The surface covered by this antibody Fv consisted of one face of a charged helix, a short strand and the adjoining loops of a bacterial Smr/MutS family protein. All structures here, and every gain, loss or tie, were computed rather than measured.

Target sequence: MSKGHLQIDARIDLHGRRVADAHQAVHDFLKRAHGEGACVVLIVTGKGGARPGTGSAFSDGEIGILRRQAPLWLADPRLRHVVAAFGEASPTHGGAGALYVRLRRR

Starting antibody: VH: EVQLQESGPSLVKPSQTLSLTCSVTGDSVTSDSWSWIRKFPGNKLEYMGYIFISGRTSYHPSLKSRISITRDTSKNQHYLQLSSVTTEDTATYYCANRDYYYWGEGTLVTVSA VL: DIVLTQSPATLSVTPGDSVSLSCRASQSIGHSLHWYQQKSHESPRLLIKYASTRASGIPSRFSGSGSGTDFTLSINSVETEDFGMYFCQQDYSNPLTFGGGTKLEIK

Predicted complex (target, then binder):
């Protein structure tokens, strides 16, 4: 997968979502994109908060969790019919704050 | 708010190419995927195809040989072309965004000699 | 192609009645089923996405249920603005398909 020149078919931005909501949103997004015939999609998680230690600032803490959790969601065996591969996006598409997902053909 | 408006001729002769424009306001044509759907007499809805954010397209298999969906980012429009039309292509044509929250008003196209 | 069969074809009801509309898929489509309303001379409007999630701005009297092959749209206490056509639509696989519709009309 050429990360520097991937053209994305669809995008979801999870910034500002609660973790449980983001998990469901990713699941729904991937299933719909797969049904529509999308090949590569982008999941934007954000890179996480810059405030270590305190602050349960909801969105900052949730962004850090989203970045760590999204790869685990994508690796779920229940998505094996949908997700073929995934990896960190190029810097122009968000770098460590985003993931490319290659979808299986139907 | 996002608004979609179809435009184009309301009458097309058999064997000609049907060409429609969807004008998008309130959002960029490159920030979403756009689809064409048609409604036949008798209330049957048919998905025709998509143009993705990437510019890649996905078409209904029965239309694949006759359909082209394109876009123009400078005009903020996307387009439907359907070649070799017959009277069976008479329908109301809609454009819509990926989530189908936004639909155009629809435009009736009649294919008749 | 995945065929969506809607029943009944027509429902005649009085405002205030509660109704259920059925959509059956020809194969399992999980939760990838969506419901639309189309009133006379209007474009379709998304009501329910993914079987049970109301779209933004949709009144709570509308609800959806089901998974796999059997899906239901329920309207609790029909209002006069609810009359029109209702379609289900799947995006589980290409080609995306719609049901034939149910007409909700005033008795």

Numbering ran sequentially along each chain, with antibody residues marked heavy or light. At the start, heavy Phe52, Ile53, Ser54 and Arg56 in CDR-H2 gathered around target Asp9. Along the helix, heavy Arg98 formed a salt bridge with target Glu36, light Tyr50 lay against target Asp28 and Arg32, and light Asn94 made a backbone hydrogen bond with target Gly35.

The first candidate, light L96F, scored about level with the starting design and was not kept. In CDR-L3, leucine had only grazed target Gly35 and Glu36. The larger phenylalanine rested against both, but the closer fit brought no clear predicted benefit.

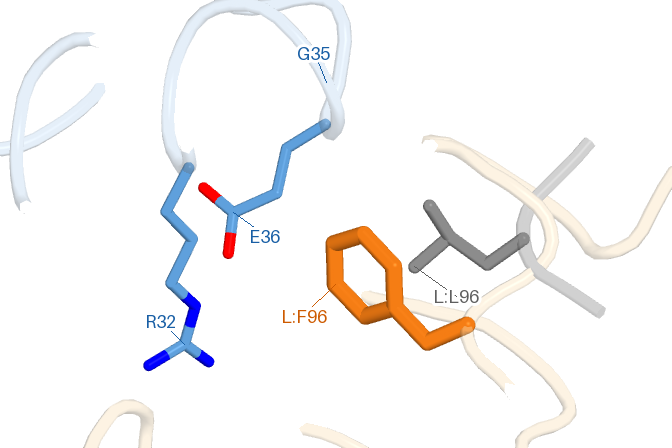
Light L96F near target Arg32, Gly35 and Glu36, with the old side chain gray, the new one orange and target residues blue. The close-ups each come from a single predicted structure, whose polar contacts are dashed; the text counts only contacts that most of the models share.

With heavy Y50D/S58R, the modelled interface deteriorated sharply. In CDR-H2, heavy Tyr50 had leaned on target Glu36 while heavy Ser58 hydrogen-bonded to its backbone. The candidate could not be placed reliably, so its contacts were unknown. Replacing an aromatic ring with an acid beside a glutamate may have been costly, though neither substitution was tested alone.

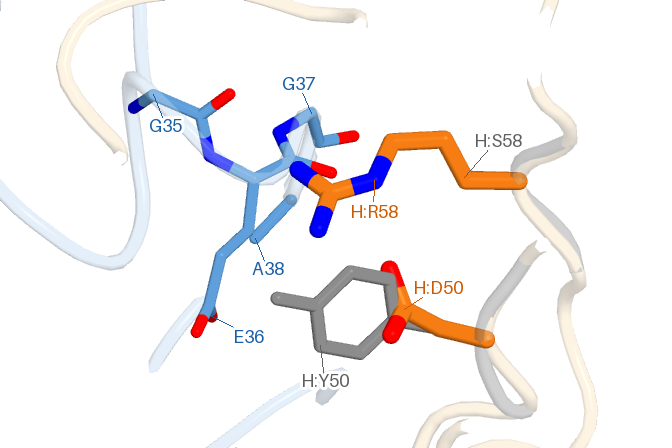
Heavy Y50D/S58R laid onto the earlier design's pose, beside target Gly35, Glu36, Gly37 and Ala38.

Heavy R98T with light D91S/S93N/N94S scored far below the starting design. The set removed the CDR-H3 arginine that paired with target Glu36 and altered CDR-L3 beside target Arg32, Gly35 and Arg106. No dependable pose emerged, and the loss could not be assigned to any one substitution.

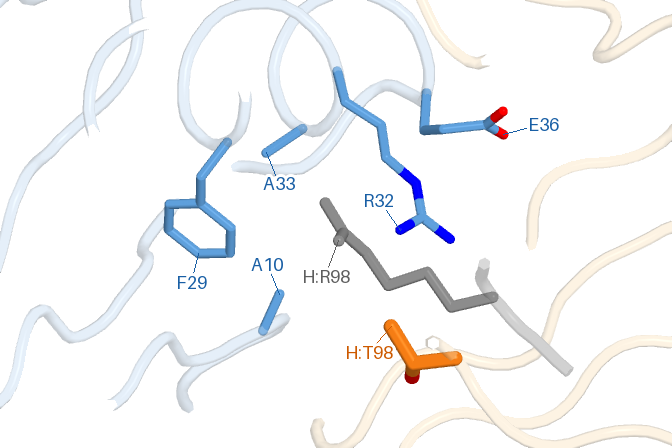
Heavy R98T with target Ala10, Phe29, Arg32 and Glu36.

Light H31D/N94A was more likely to bind, by the model, and became the best design so far. In CDR-L1, light His31 had lacked a steady partner, whereas aspartate formed a salt bridge with target Lys31, against which light Tyr50 now also settled. Light Ala94 preserved the bond to target Gly35, which used only backbone atoms. Heavy Phe52 lost contact with target Gly37. Either substitution could have supplied the gain.

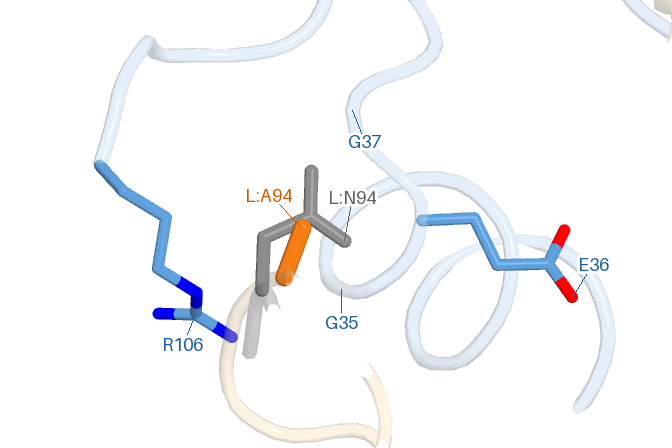
Light N94A with target Gly35, Glu36, Gly37 and Arg106.

Tried on this new background, light L96F left the prediction essentially unchanged. The ring reached target Arg32 as well as Gly35 and Glu36, yet the broader contact gave no clear advantage, and leucine stayed.

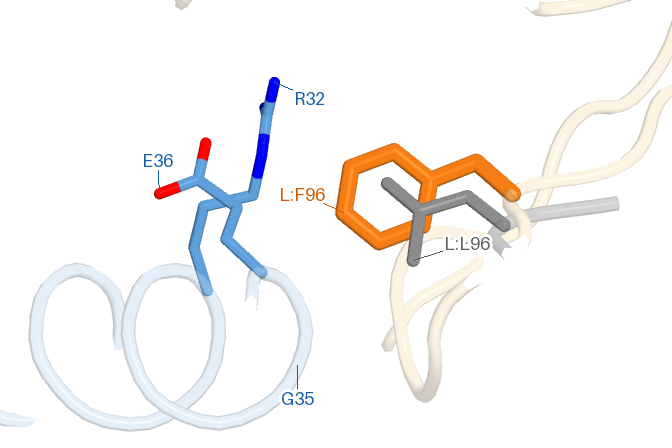
Light L96F beside target Arg32, Gly35 and Glu36.

Light S93D was expected to hurt and was set aside. The CDR-L3 serine had rested against target Arg106. Aspartate kept that contact and added a salt bridge, while heavy Phe52 regained target Gly37. These contacts did not explain the decline, a reminder that a new charge pair need not improve a whole interface.

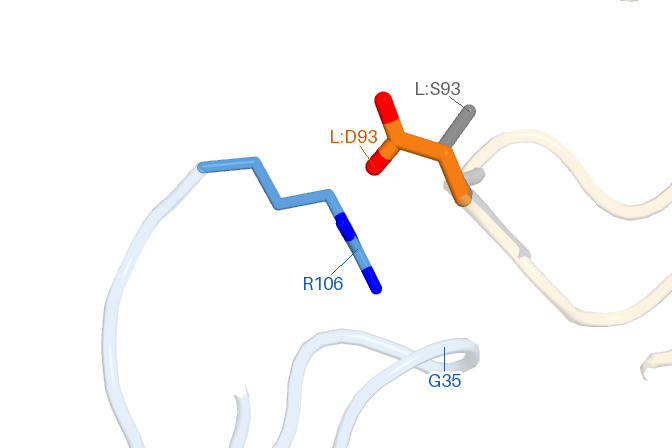
Light S93D with target Gly35 and Arg106.

Heavy R98G/Y101F made the antibody far less likely to bind, by the model, and left its placement uncertain. Heavy Arg98 had touched target Phe29 and Arg32 and paired with Glu36, while heavy Tyr101 had no steady contact. Glycine may have emptied that space and loosened CDR-H3, although its effect was not isolated.

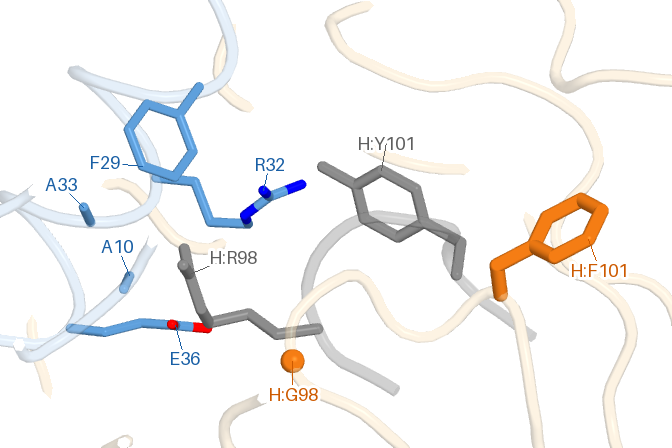
Heavy R98G/Y101F with target Ala10, Phe29, Arg32 and Glu36.

With heavy D99S, the modelled interface improved, and the substitution was carried forward. This CDR-H3 aspartate had paired with target Arg32 at the start, but had no steady partner in the best design so far. Serine had none either. Elsewhere, heavy Phe52 recovered target Gly37 and light Tyr50 lost target Lys31. The benefit was perhaps indirect, since the contacts offered no clear reason for it.

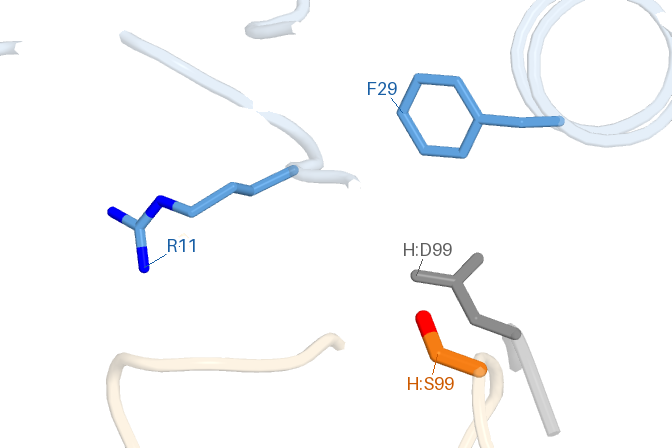
Heavy D99S with target Arg11 and Phe29.

Heavy S33V/S58Y/R98T with light G30D scored above the best design so far and replaced it. Heavy Arg98 had bridged to target Glu36 while holding its positive charge close to target Arg32. Threonine hydrogen-bonded to that glutamate and kept the packing and backbone bond with the target arginine. Heavy Val33 only brushed the target, and heavy Tyr58 and light Asp30 made no steady contact. Relief of charge repulsion was a plausible contributor, but R98T had also appeared in a set that fared very poorly, so the accompanying residues evidently mattered.

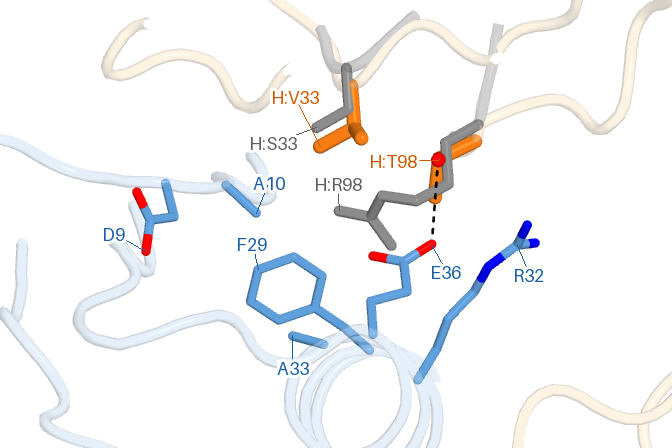
Heavy S33V/R98T with target Asp9, Ala10, Arg32 and Glu36.

Heavy F52Y with light L96P caused the modelled interface to deteriorate. Heavy Phe52 had lain against target Asp9, Glu36, Gly37 and Ala38. Tyrosine added hydrogen bonds to the backbone of target Glu36 and Gly37 but gave up packing against the glutamate, while proline lost leucine's faint contact with the helix. Either the added hydroxyl or a constrained CDR-L3 could have been responsible, and neither substitution was kept.

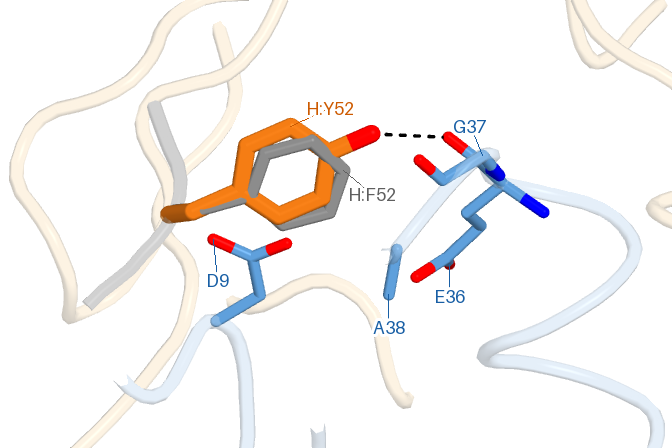
Heavy F52Y among target Asp9, Glu36, Gly37 and Ala38.

Light D91S was expected neither to help nor to hurt, so aspartate remained. Serine at this CDR-L3 position still lay against target Arg32 but lost the salt bridge to it, suggesting that the charge pair contributed little overall.

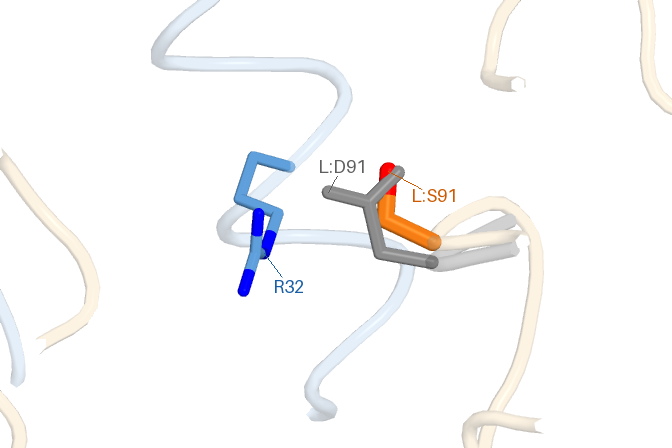
Light D91S beside target Arg32.

Heavy S31Y/S54L with light S93M/L96E scored far below the best design so far and yielded no trustworthy pose. Heavy Ser54 had fitted against target Gln7, bonded to the backbone of Ile8 and hydrogen-bonded to Asp9. Leucine brought more bulk and no hydroxyl, while light Glu96 risked repelling target Glu36. Both were possible causes, as were the substitutions near target Arg11 (heavy Ser31) and Arg106 (light Ser93).

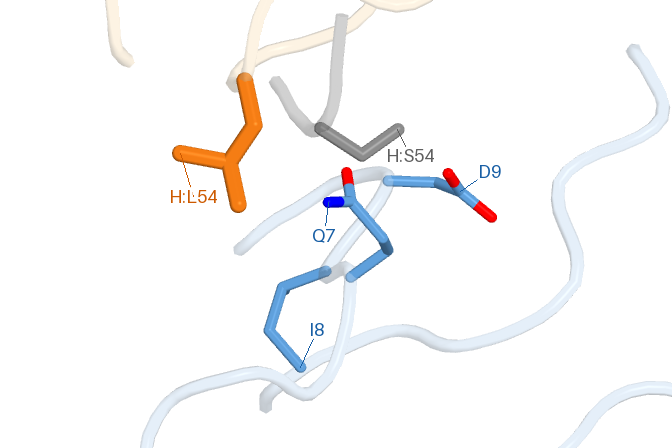
Heavy S54L with target Gln7, Ile8 and Asp9.

The candidate carrying heavy S54T and light Y92F was less likely to bind, by the model. Threonine preserved serine's hydrogen bonds and added packing against target Ile8, and light Phe92 held target Arg106 as tyrosine had. Elsewhere, light Lys49 gained a salt bridge to target Asp28, and heavy Tyr101 lost a hydrogen bond to target Arg32. With local contacts so similar, the cause remained unclear.

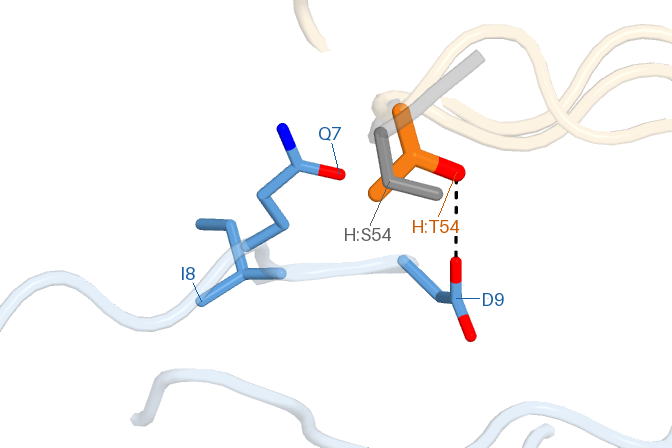
Heavy S54T with target Gln7, Ile8 and Asp9.

Heavy Y100K/Y101D with light D91S/L96F improved the modelled interface and was carried forward. Heavy Asp101 gave up tyrosine's contacts with target Arg32, and light Ser91 lost its salt bridge there. Meanwhile, light Phe96 settled against that arginine and target Gly35 and Glu36, and heavy Thr98 switched its hydrogen bond from target Glu36 to Arg32. Heavy position 100 had no steady contact before or after. Each light substitution had been neutral alone, so the gain probably came from the heavy pair or from the combination.

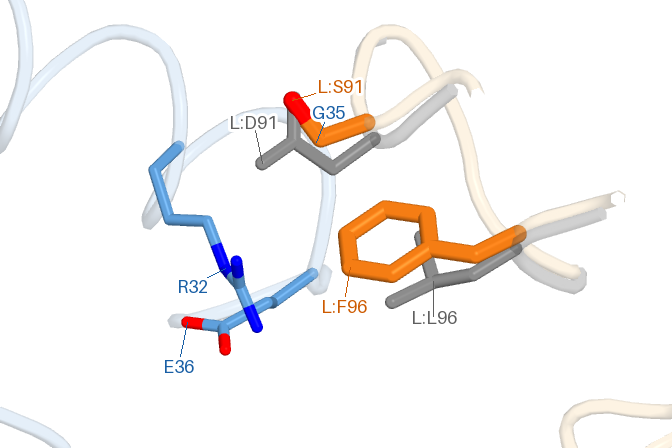
Light D91S/L96F with target Arg32, Gly35 and Glu36.

Light D31S scored about even with the best design so far and was not adopted. Serine lost the salt bridge to target Lys31 and found no other partner. The bridge thus seemed dispensable here, and the earlier gain from light H31D/N94A may have owed something to removing histidine or introducing alanine.

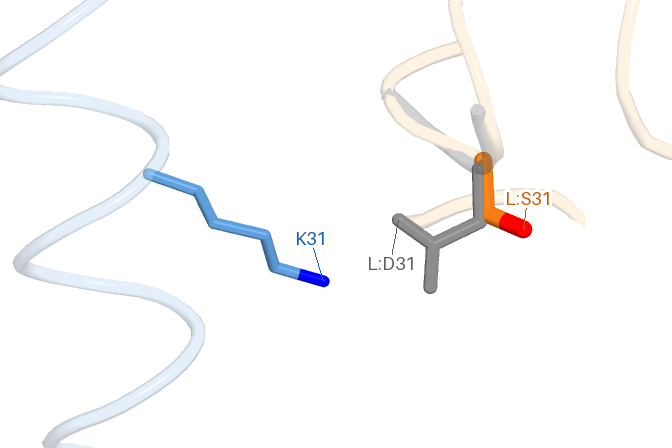
Light D31S beside target Lys31.

The best design overall carried heavy S33V/S58Y/R98T/D99S/Y100K/Y101D and light G30D/H31D/D91S/N94A/L96F. It scored far above the start, and its interface was predicted with confidence.

Final antibody: VH: EVQLQESGPSLVKPSQTLSLTCSVTGDSVTSDVWSWIRKFPGNKLEYMGYIFISGRTYYHPSLKSRISITRDTSKNQHYLQLSSVTTEDTATYYCANTSKDYWGEGTLVTVSA VL: DIVLTQSPATLSVTPGDSVSLSCRASQSIDDSLHWYQQKSHESPRLLIKYASTRASGIPSRFSGSGSGTDFTLSINSVETEDFGMYFCQQSYSAPFTFGGGTKLEIK

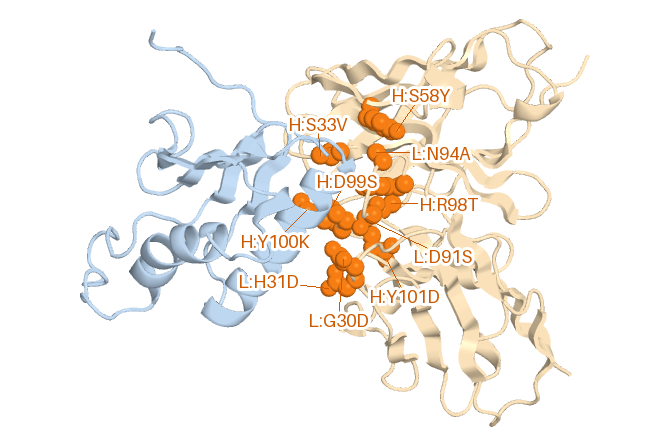
The whole final complex, with the target pale blue, the antibody pale orange and side chains that differ from the start as orange spheres.

Around target Asp9, the predictions favored the original CDR-H2 contacts: phenylalanine at heavy 52, backbone pairing through heavy Ile53 and a small Ser54, and a salt bridge from heavy Arg56. Nearby, aromatic heavy Tyr50 covered target Glu36. Around target Arg32, they favored uncharged partners, with small polar residues at heavy 98 and 99 and, in combination with other substitutions, phenylalanine at light 96. Light Tyr50 covered target Asp28 and Lys31, light Tyr92 and Ser93 met target Arg106, and alanine sufficed at light 94 for the backbone bond to target Gly35.

The predictions disfavored aspartate at light 93, along with sets that put an acid at heavy 50 or light 96, tyrosine at heavy 52, a larger residue at heavy 54, glycine at heavy 98 or proline at light 96. Salt bridges alone were a poor guide to predicted binding, since those from light 31 and 91 could each be removed with little effect.